# Minibinder design against a bacterial DUF5615 domain-containing protein

Target, a DUF5615 domain-containing protein: MRILLDEDIPIRFRLHFQKEVNVETVEYRGWKGLKNGALLYAAQEHFDVLVTMDNNIPDQQPLQRFKLSVVILRAPSKRLEDLLKLMPELESILSGLQVGQAVRIYPPE

Starting minibinder: QDEEREYLRELLREERRNNREFPELMRRLAAAGRGDYDDMTPEDQATFRAFIARGFRLREERLARQ

Predicted structure:
Amino acid sequence: MRILLDEDIPIRFRLHFQKEVNVETVEYRGWKGLKNGALLYAAQEHFDVLVTMDNNIPDQQPLQRFKLSVVILRAPSKRLEDLLKLMPELESILSGLQVGQAVRIYPPE
Amino acid sequence: QDEEREYLRELLREERRNNREFPELMRRLAAAGRGDYDDMTPEDQATFRAFIARGFRLREERLARQ
């Protein structure tokens, strides 16, 4: 499974995946600043999942057109420690993601 | 091997060039208000796709030799 982390995700988030997955960042690919449609077009042939904090993507893009899934992290901040609280659920849903699906993950109570 | 090392150096040079040139294209398109894929001209869409494909090809080739 090939995962792309959007530019709003701290780079070090990549290092915390427990599952055997291939994780890359938008920064590594030189894709920082791409509009959502351009990002999805760039990612869809080479990645299975886009992980982002941008809650607007499912409303702005017809995700059924694209060959990947989008996971939206609804953390209280962009700080690594807040995002890491979402990692257990993120990893738990990876195997069940459907192509063109958008899934939102919220902080545990 | 010397030939293998030279090939890897060339792949790295090409990868660095690609990583330098693609952001320049995207900044130009964004400044013109055509930074999203559907707003690009057909020529710019083709160039965009070529940069994406080249980046992945170069990386995959480099990793396959490690």
């Amino acid at each position: 499974m090939r995962i792309l982390l959007d530019e709003d995700i701290p780079i070090r988030f990549r290092l915390h995946f427990q599952k055997e997955v291939n994780v890359e960042t938008v920064e590594y690919r030189g894709w920082k600043g791409l509009k959502n449609g351009a990002l999805l077009y760039a990612a869809q042939e080479h990645f299975d999942v886009l992980v982002t904090m941008d809650n607007n993507i499912p409303d702005q893009q017809p995700l059924q057109r694209f060959k990947l899934s989008v996971v939206i992290l609804r953390a209280p901040s962009k700080r690594l420690e807040d995002l890491l609280k979402l990692m257990p659920e993120l990893e738990s849903i990876l195997s069940g993601l459907q192509v063109g699906q958008a899934v939102r993950i919220y902080p545990p109570e | 091997q010397d030939e293998e090392r030279e090939y890897l150096r060339e792949l790295l040079r090409e990868e660095r060039r690609n990583n330098r040139e693609f952001p320049e294209l995207m900044r130009r398109l964004a400044a013109a208000g055509r930074g999203d894929y559907d707003d690009m001209t057909p020529e710019d869409q083709a160039t965009f796709r070529a940069f994406i494909a080249r980046g992945f090809r170069l990386r995959e080739e480099r990793l396959a030799r490690q």

All structures and binding outcomes described here were predicted by computation, and none was measured in an experiment.

1. The first candidate carried D36T, in the loop between the binder's two helices. Asp36 had rested against target Lys35 and Gly37 and hydrogen bonded to the backbone of target Gly37 and Ala38. The candidate ranked far worse than the starting design and was dropped. No reliable bound structure emerged. Aspartate is well suited to capping the exposed backbone NH groups at the start of a helix, and the neutral, branched threonine probably could not do the same here.

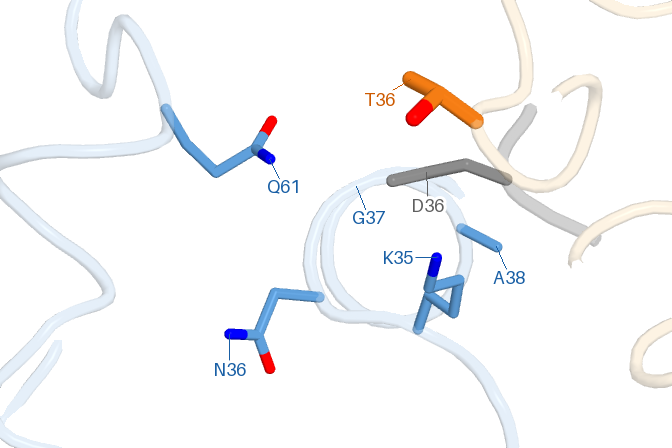
D36T near target Lys35, Asn36, Gly37 and Ala38, with the old side chain in gray, the new one in orange and target residues in blue. Only one of the repeated predictions is pictured each time, with dashes for its possible hydrogen bonds; the discussion ignores those that don't recur across predictions.

2. F56N/R62I changed the binder's second helix. Phe56 had lain against target Arg29, Trp31, His46 and Phe47, while Arg62 had hydrogen bonded to target Tyr28. Predicted affinity increased, and this became the best design so far. Asn56 formed a hydrogen bond to target Arg29, and Ile62 made no lasting contact. A polar partner may suit Arg29 better than a phenyl ring does, although neither mutation was tested alone.

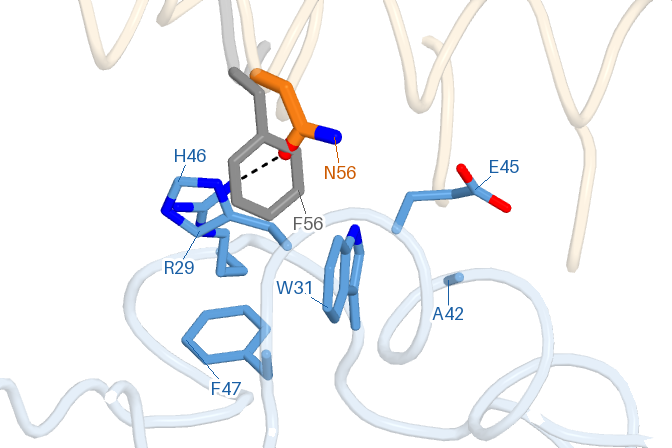
F56N with target Arg29, Trp31, His46 and Phe47.

3. D36F put an aromatic ring in place of the loop aspartate that touched target Lys35 and bonded to the backbone of target Gly37 and Ala38. This candidate was predicted to bind far worse than the best design so far and was set aside. It could not be placed on the target with confidence. Like threonine, phenylalanine lacks the carboxylate that likely anchored the loop, and its bulk may have added crowding.

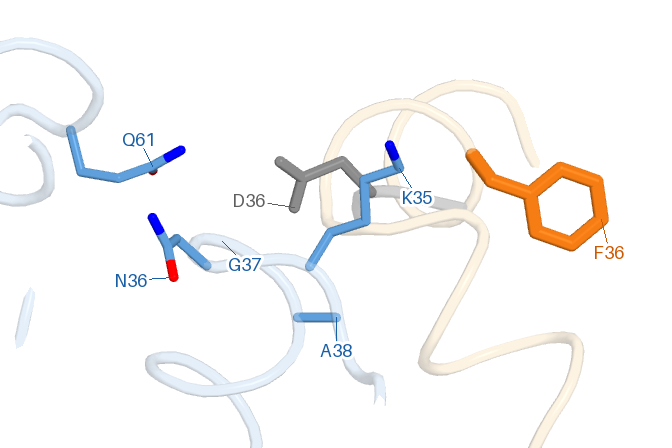
D36F laid onto the earlier design's pose, beside target Lys35, Asn36, Gly37 and Ala38.

4. N19G/I52L/R59Q altered both binder helices. Asn19 had only grazed target Tyr28 and Arg29, Ile52 had sat against target Trp31 and Ala42, and Arg59 had packed against and hydrogen bonded to Tyr28. The combination ranked worse and was not kept. Gly19 had no stable contact, Leu52 added target Tyr41 to the old partners, and Gln59 bonded to the Tyr28 backbone and touched Arg29. New contacts with target Tyr41 and His46 appeared elsewhere, but binder Asp36 lost its hold on target Lys35 and Ala38, and binder Phe48 left Ala42. Those losses, or glycine's tendency to loosen a helix, could explain the decline.

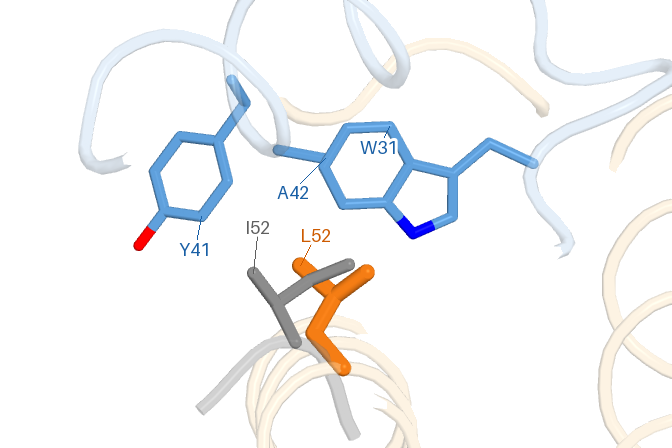
I52L with target Trp31, Tyr41 and Ala42.

5. P23Q replaced a proline in the binder's first helix that had only brushed target Gly30. Predicted affinity increased greatly, making this the best design so far. Gln23 settled against Gly30. Binder Glu15 and Asn19 also gained hydrogen bonds to the side chain and backbone of target Tyr28, respectively, and binder Arg59 reached target Glu24. Proline cannot donate a backbone hydrogen bond, so removing it plausibly let the helix become more regular and fit the target along more of its length.

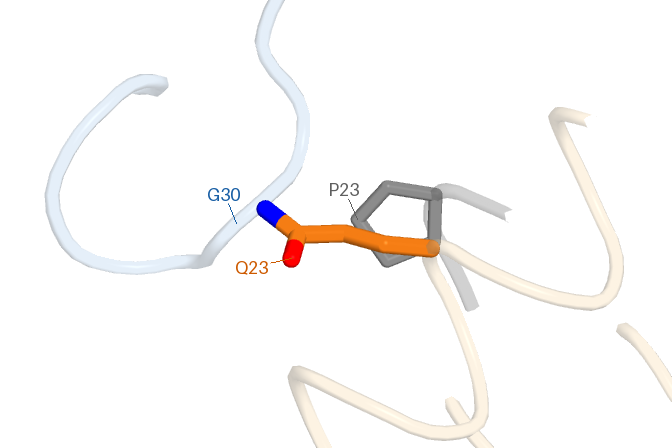
P23Q beside target Gly30.

6. F48Y added a hydroxyl to a ring on the binder's second helix that had nestled against target Ala38, Tyr41 and Ala42. The candidate ranked far worse, and Phe48 stayed. The prediction gave no dependable complex. The ring probably occupied a snug, nonpolar site with neither room nor a hydrogen bonding partner for the hydroxyl.

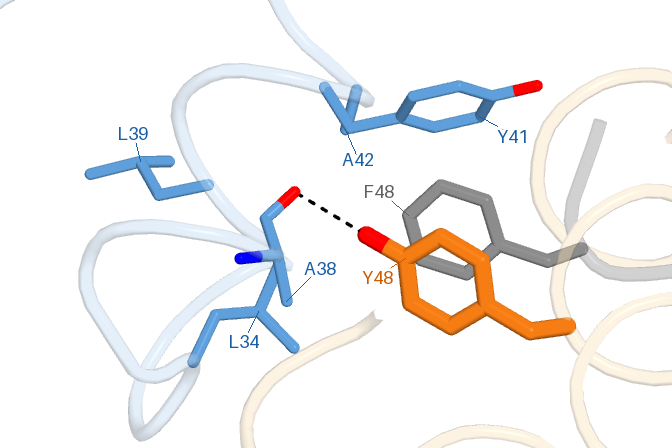
F48Y among target Leu34, Ala38, Leu39, Tyr41 and Ala42.

7. D2T/L12E changed two residues of the binder's first helix, neither of which had consistently touched the target. Predicted affinity was essentially unchanged, and the candidate was not adopted. Thr2 and Glu12 also stayed clear of the target, which probably explains why the changes in charge mattered so little.

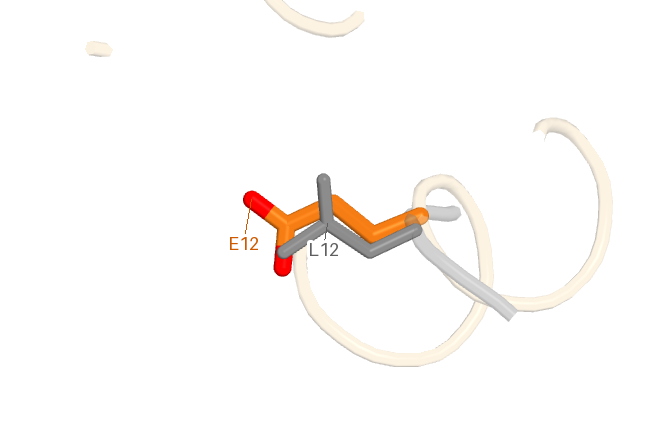
L12E, with no target residue close enough to be drawn.

8. The next candidate combined L12E/E15R/N56H. Binder Leu12 had been away from the interface, Glu15 had hydrogen bonded to target Tyr28, and Asn56 had bonded to target Arg29 and touched target His46. It was predicted to bind better and became the best design so far. Arg15 lay against Tyr28 and bonded to both its side chain and backbone, His56 kept the asparagine's contacts, and Glu12 just reached Tyr28. Binder Arg59 exchanged its Tyr28 hydrogen bond for a salt bridge with target Glu24, though near the like charge of Arg29. Binder Gln23 and Phe48 lost their packing against target Gly30 and Tyr41, respectively. Arginine's fuller grip on Tyr28 is a plausible source of the gain, but it was not isolated.

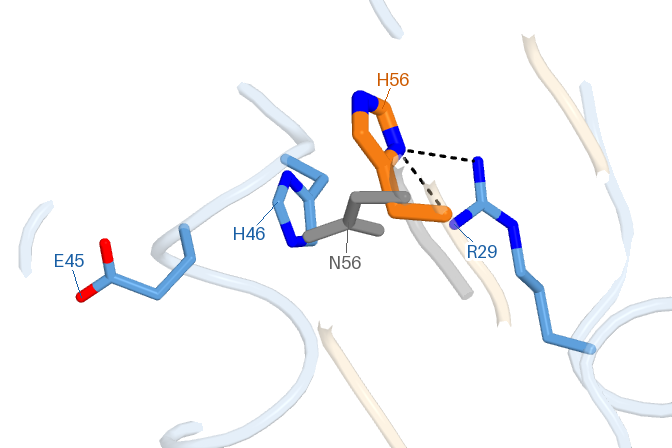
N56H with target Arg29, Glu45 and His46.

9. D36V/I52W changed the binder's loop and second helix. Asp36 had still been bonded to the backbone of target Gly37 and Ala38, and Ile52 had contacted target Trp31 and Ala42. Predicted affinity decreased sharply, and both mutations were discarded. No convincing binding arrangement was found. Valine's side chain cannot hydrogen bond, and the earlier replacements suggest that losing Asp36 was enough to cause the drop. Tryptophan may also have been too large, but its separate effect is unknown.

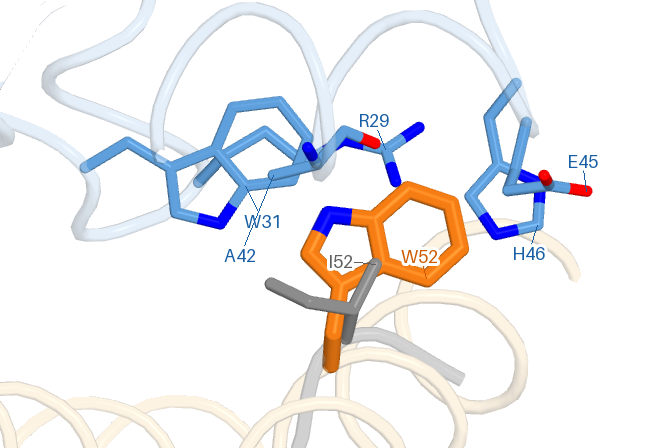
I52W laid onto the earlier design's pose, with target Arg29, Trp31, Ala42, Glu45 and His46.

10. L8I exchanged isomers early in the binder's first helix, where Leu8 had made no regular contact with the target. The candidate ranked about the same, so Leu8 was retained. Ile8 likewise stayed off the interface, although binder Gln23 regained its packing against target Gly30. So conservative a change outside the binding surface probably had little to disturb.

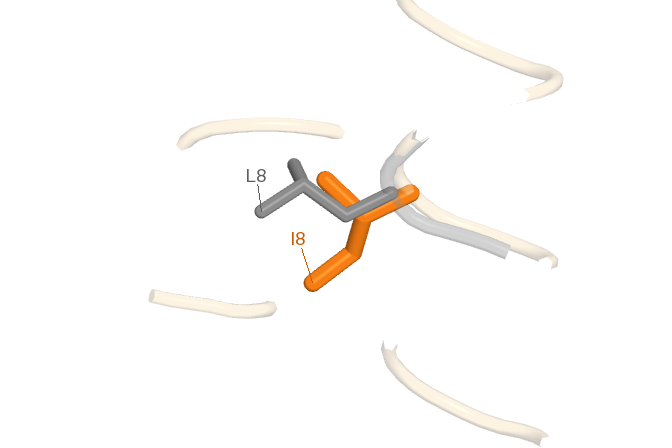
L8I, with no target residue near enough to show.

11. Y37F/E60M paired a binder loop mutation with one in the second helix. Tyr37 had both packed against and hydrogen bonded to target Tyr41, whereas Glu60 had no steady partner. Predicted binding stayed level, and the pair was not carried forward. Phe37 kept the packing without the hydrogen bond, and Met60 grazed target Arg29. Binder Gln23 and Arg59 gained hydrogen bonds to the target's Gly30 backbone and Tyr28, respectively. Either the lost bond mattered little or these gains offset it.

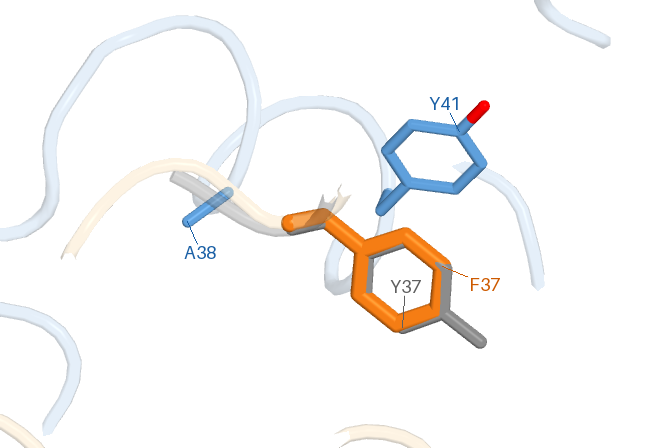
Y37F with target Ala38 and Tyr41.

12. R49V shortened a side chain on the binder's second helix that had leaned on target Tyr41. There was no clear change in predicted affinity, and Arg49 remained. Val49 scarcely reached Tyr41, which suggests that the arginine's contact had contributed little.

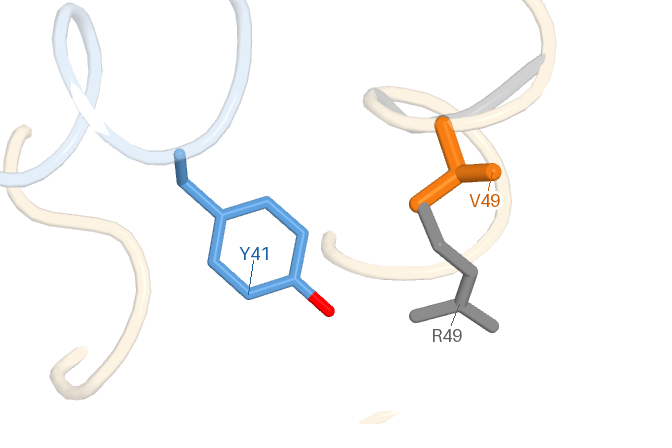
R49V beside target Tyr41.

13. Both mutations in R34Q/Y37F lay in the binder loop. Arg34 had no persistent target contact, while Tyr37 had met target Tyr41 through packing and a hydrogen bond. The candidate ranked level with the best design so far and did not replace it. Gln34 remained out of contact, and Phe37 again kept only the packing. Neither the charge at position 34 nor the hydroxyl at 37 seemed important.

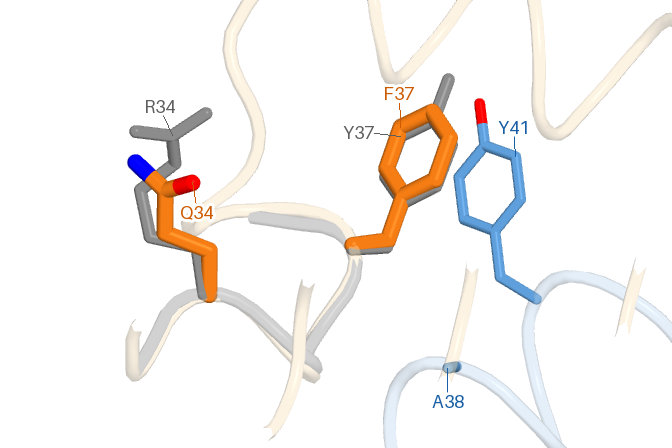
R34Q/Y37F with target Ala38 and Tyr41.

14. Y37F was then made alone, removing the hydroxyl through which binder Tyr37 had bonded to target Tyr41. The candidate was predicted to bind about equally well, and tyrosine was kept. Phe37 still rested against Tyr41. With no other mutation to compensate, this indicated that the hydrogen bond was dispensable, perhaps because water could satisfy these hydroxyls just as well.

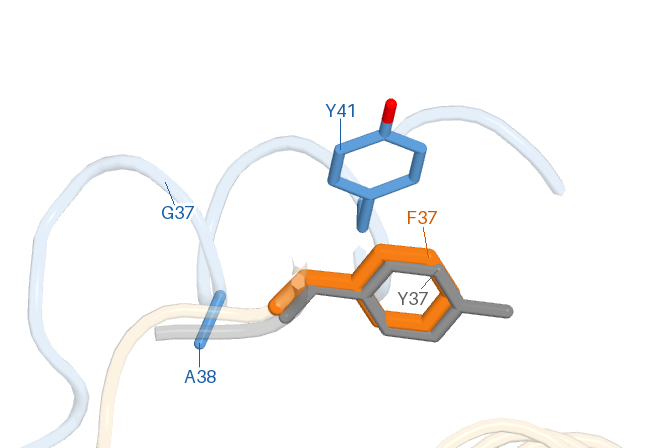
Y37F with target Gly37, Ala38 and Tyr41.

15. M26R/R59N changed one residue in each binder helix. Met26 had touched target Leu34, and Arg59 had lain across target Glu24, Tyr28 and Arg29, forming a salt bridge with Glu24. Predicted affinity hardly moved, and the candidate was not taken further. Arg26 packed against target Gly33 and Leu34 and bonded to the backbone of target Lys32, while Asn59 touched only Arg29. Binder Gln23 gained bonds to the target backbone at Gly30 and Lys32, and binder Tyr37 reached target Ala38. These additions, with less repulsion near Arg29, may have balanced the lost salt bridge.

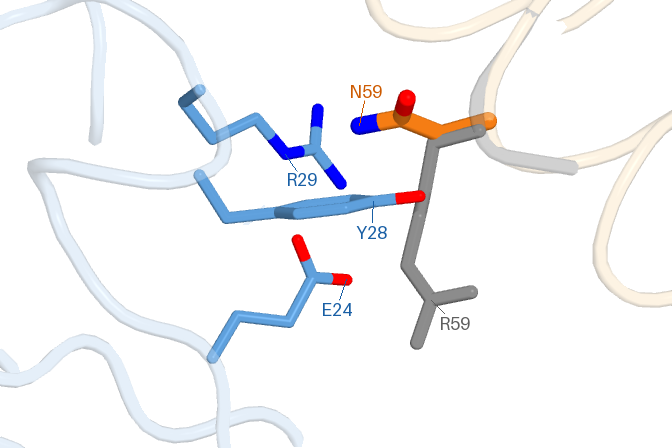
R59N with target Glu24, Tyr28 and Arg29.

16. R15E/I62E placed a glutamate on each binder helix. Arg15 had packed against target Tyr28 and bonded to its side chain and backbone, while Ile62 had only skimmed it. The candidate ranked far worse and was rejected. Neither glutamate held a target contact. Binder Asn19 also lost its contacts with target Tyr28 and Gly30, and binder Arg59 stopped packing against target Glu24. Losing Arg15 probably loosened this end of the interface, though added negative charge near the target's Glu24 and Glu27 could implicate either mutation.

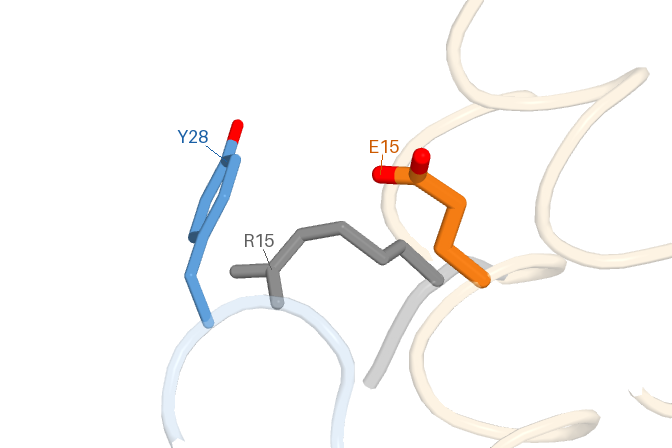
R15E beside target Tyr28.

The best design overall was candidate 8, which carried L12E/E15R/P23Q/F56H/R62I relative to the start. It ranked far better than the starting design, and its interface was predicted with confidence.

Final sequence: QDEEREYLRELERERRRNNREFQELMRRLAAAGRGDYDDMTPEDQATFRAFIARGHRLREEILARQ

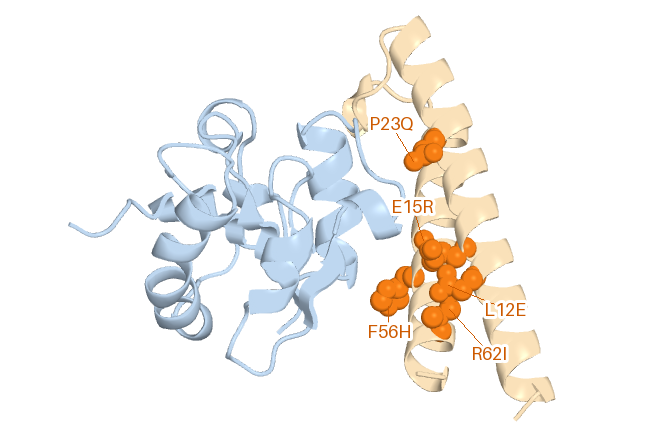
The whole final complex, with the target in pale blue, the binder in pale orange and side chains that differ from the start as orange spheres.

The predictions favor a binder with aspartate at position 36, bonded to the backbone of target Gly37 and Ala38. They also favor a nonpolar center in which binder Phe48 and Ile52 cover target Ala38, Ala42 and Trp31. Binder Phe22 and Met26 extend that center to target Leu34, although Phe22 was never varied. The first helix did much better with glutamine than proline at 23. Around target Tyr28 and Arg29, the favored side chains are polar: arginine at binder position 15, asparagine at 19, and histidine or asparagine at 56, each supported only by combined mutations.

Binder position 37 accepted either tyrosine or phenylalanine, 49 accepted valine, and the changes tried at 2, 8, 12, 34 and 60 appeared neutral, as did M26R/R59N together. The predictions argue against threonine or hydrophobic residues at 36, a hydroxyl on the ring at 48, proline at 23, and glutamates at both 15 and 62.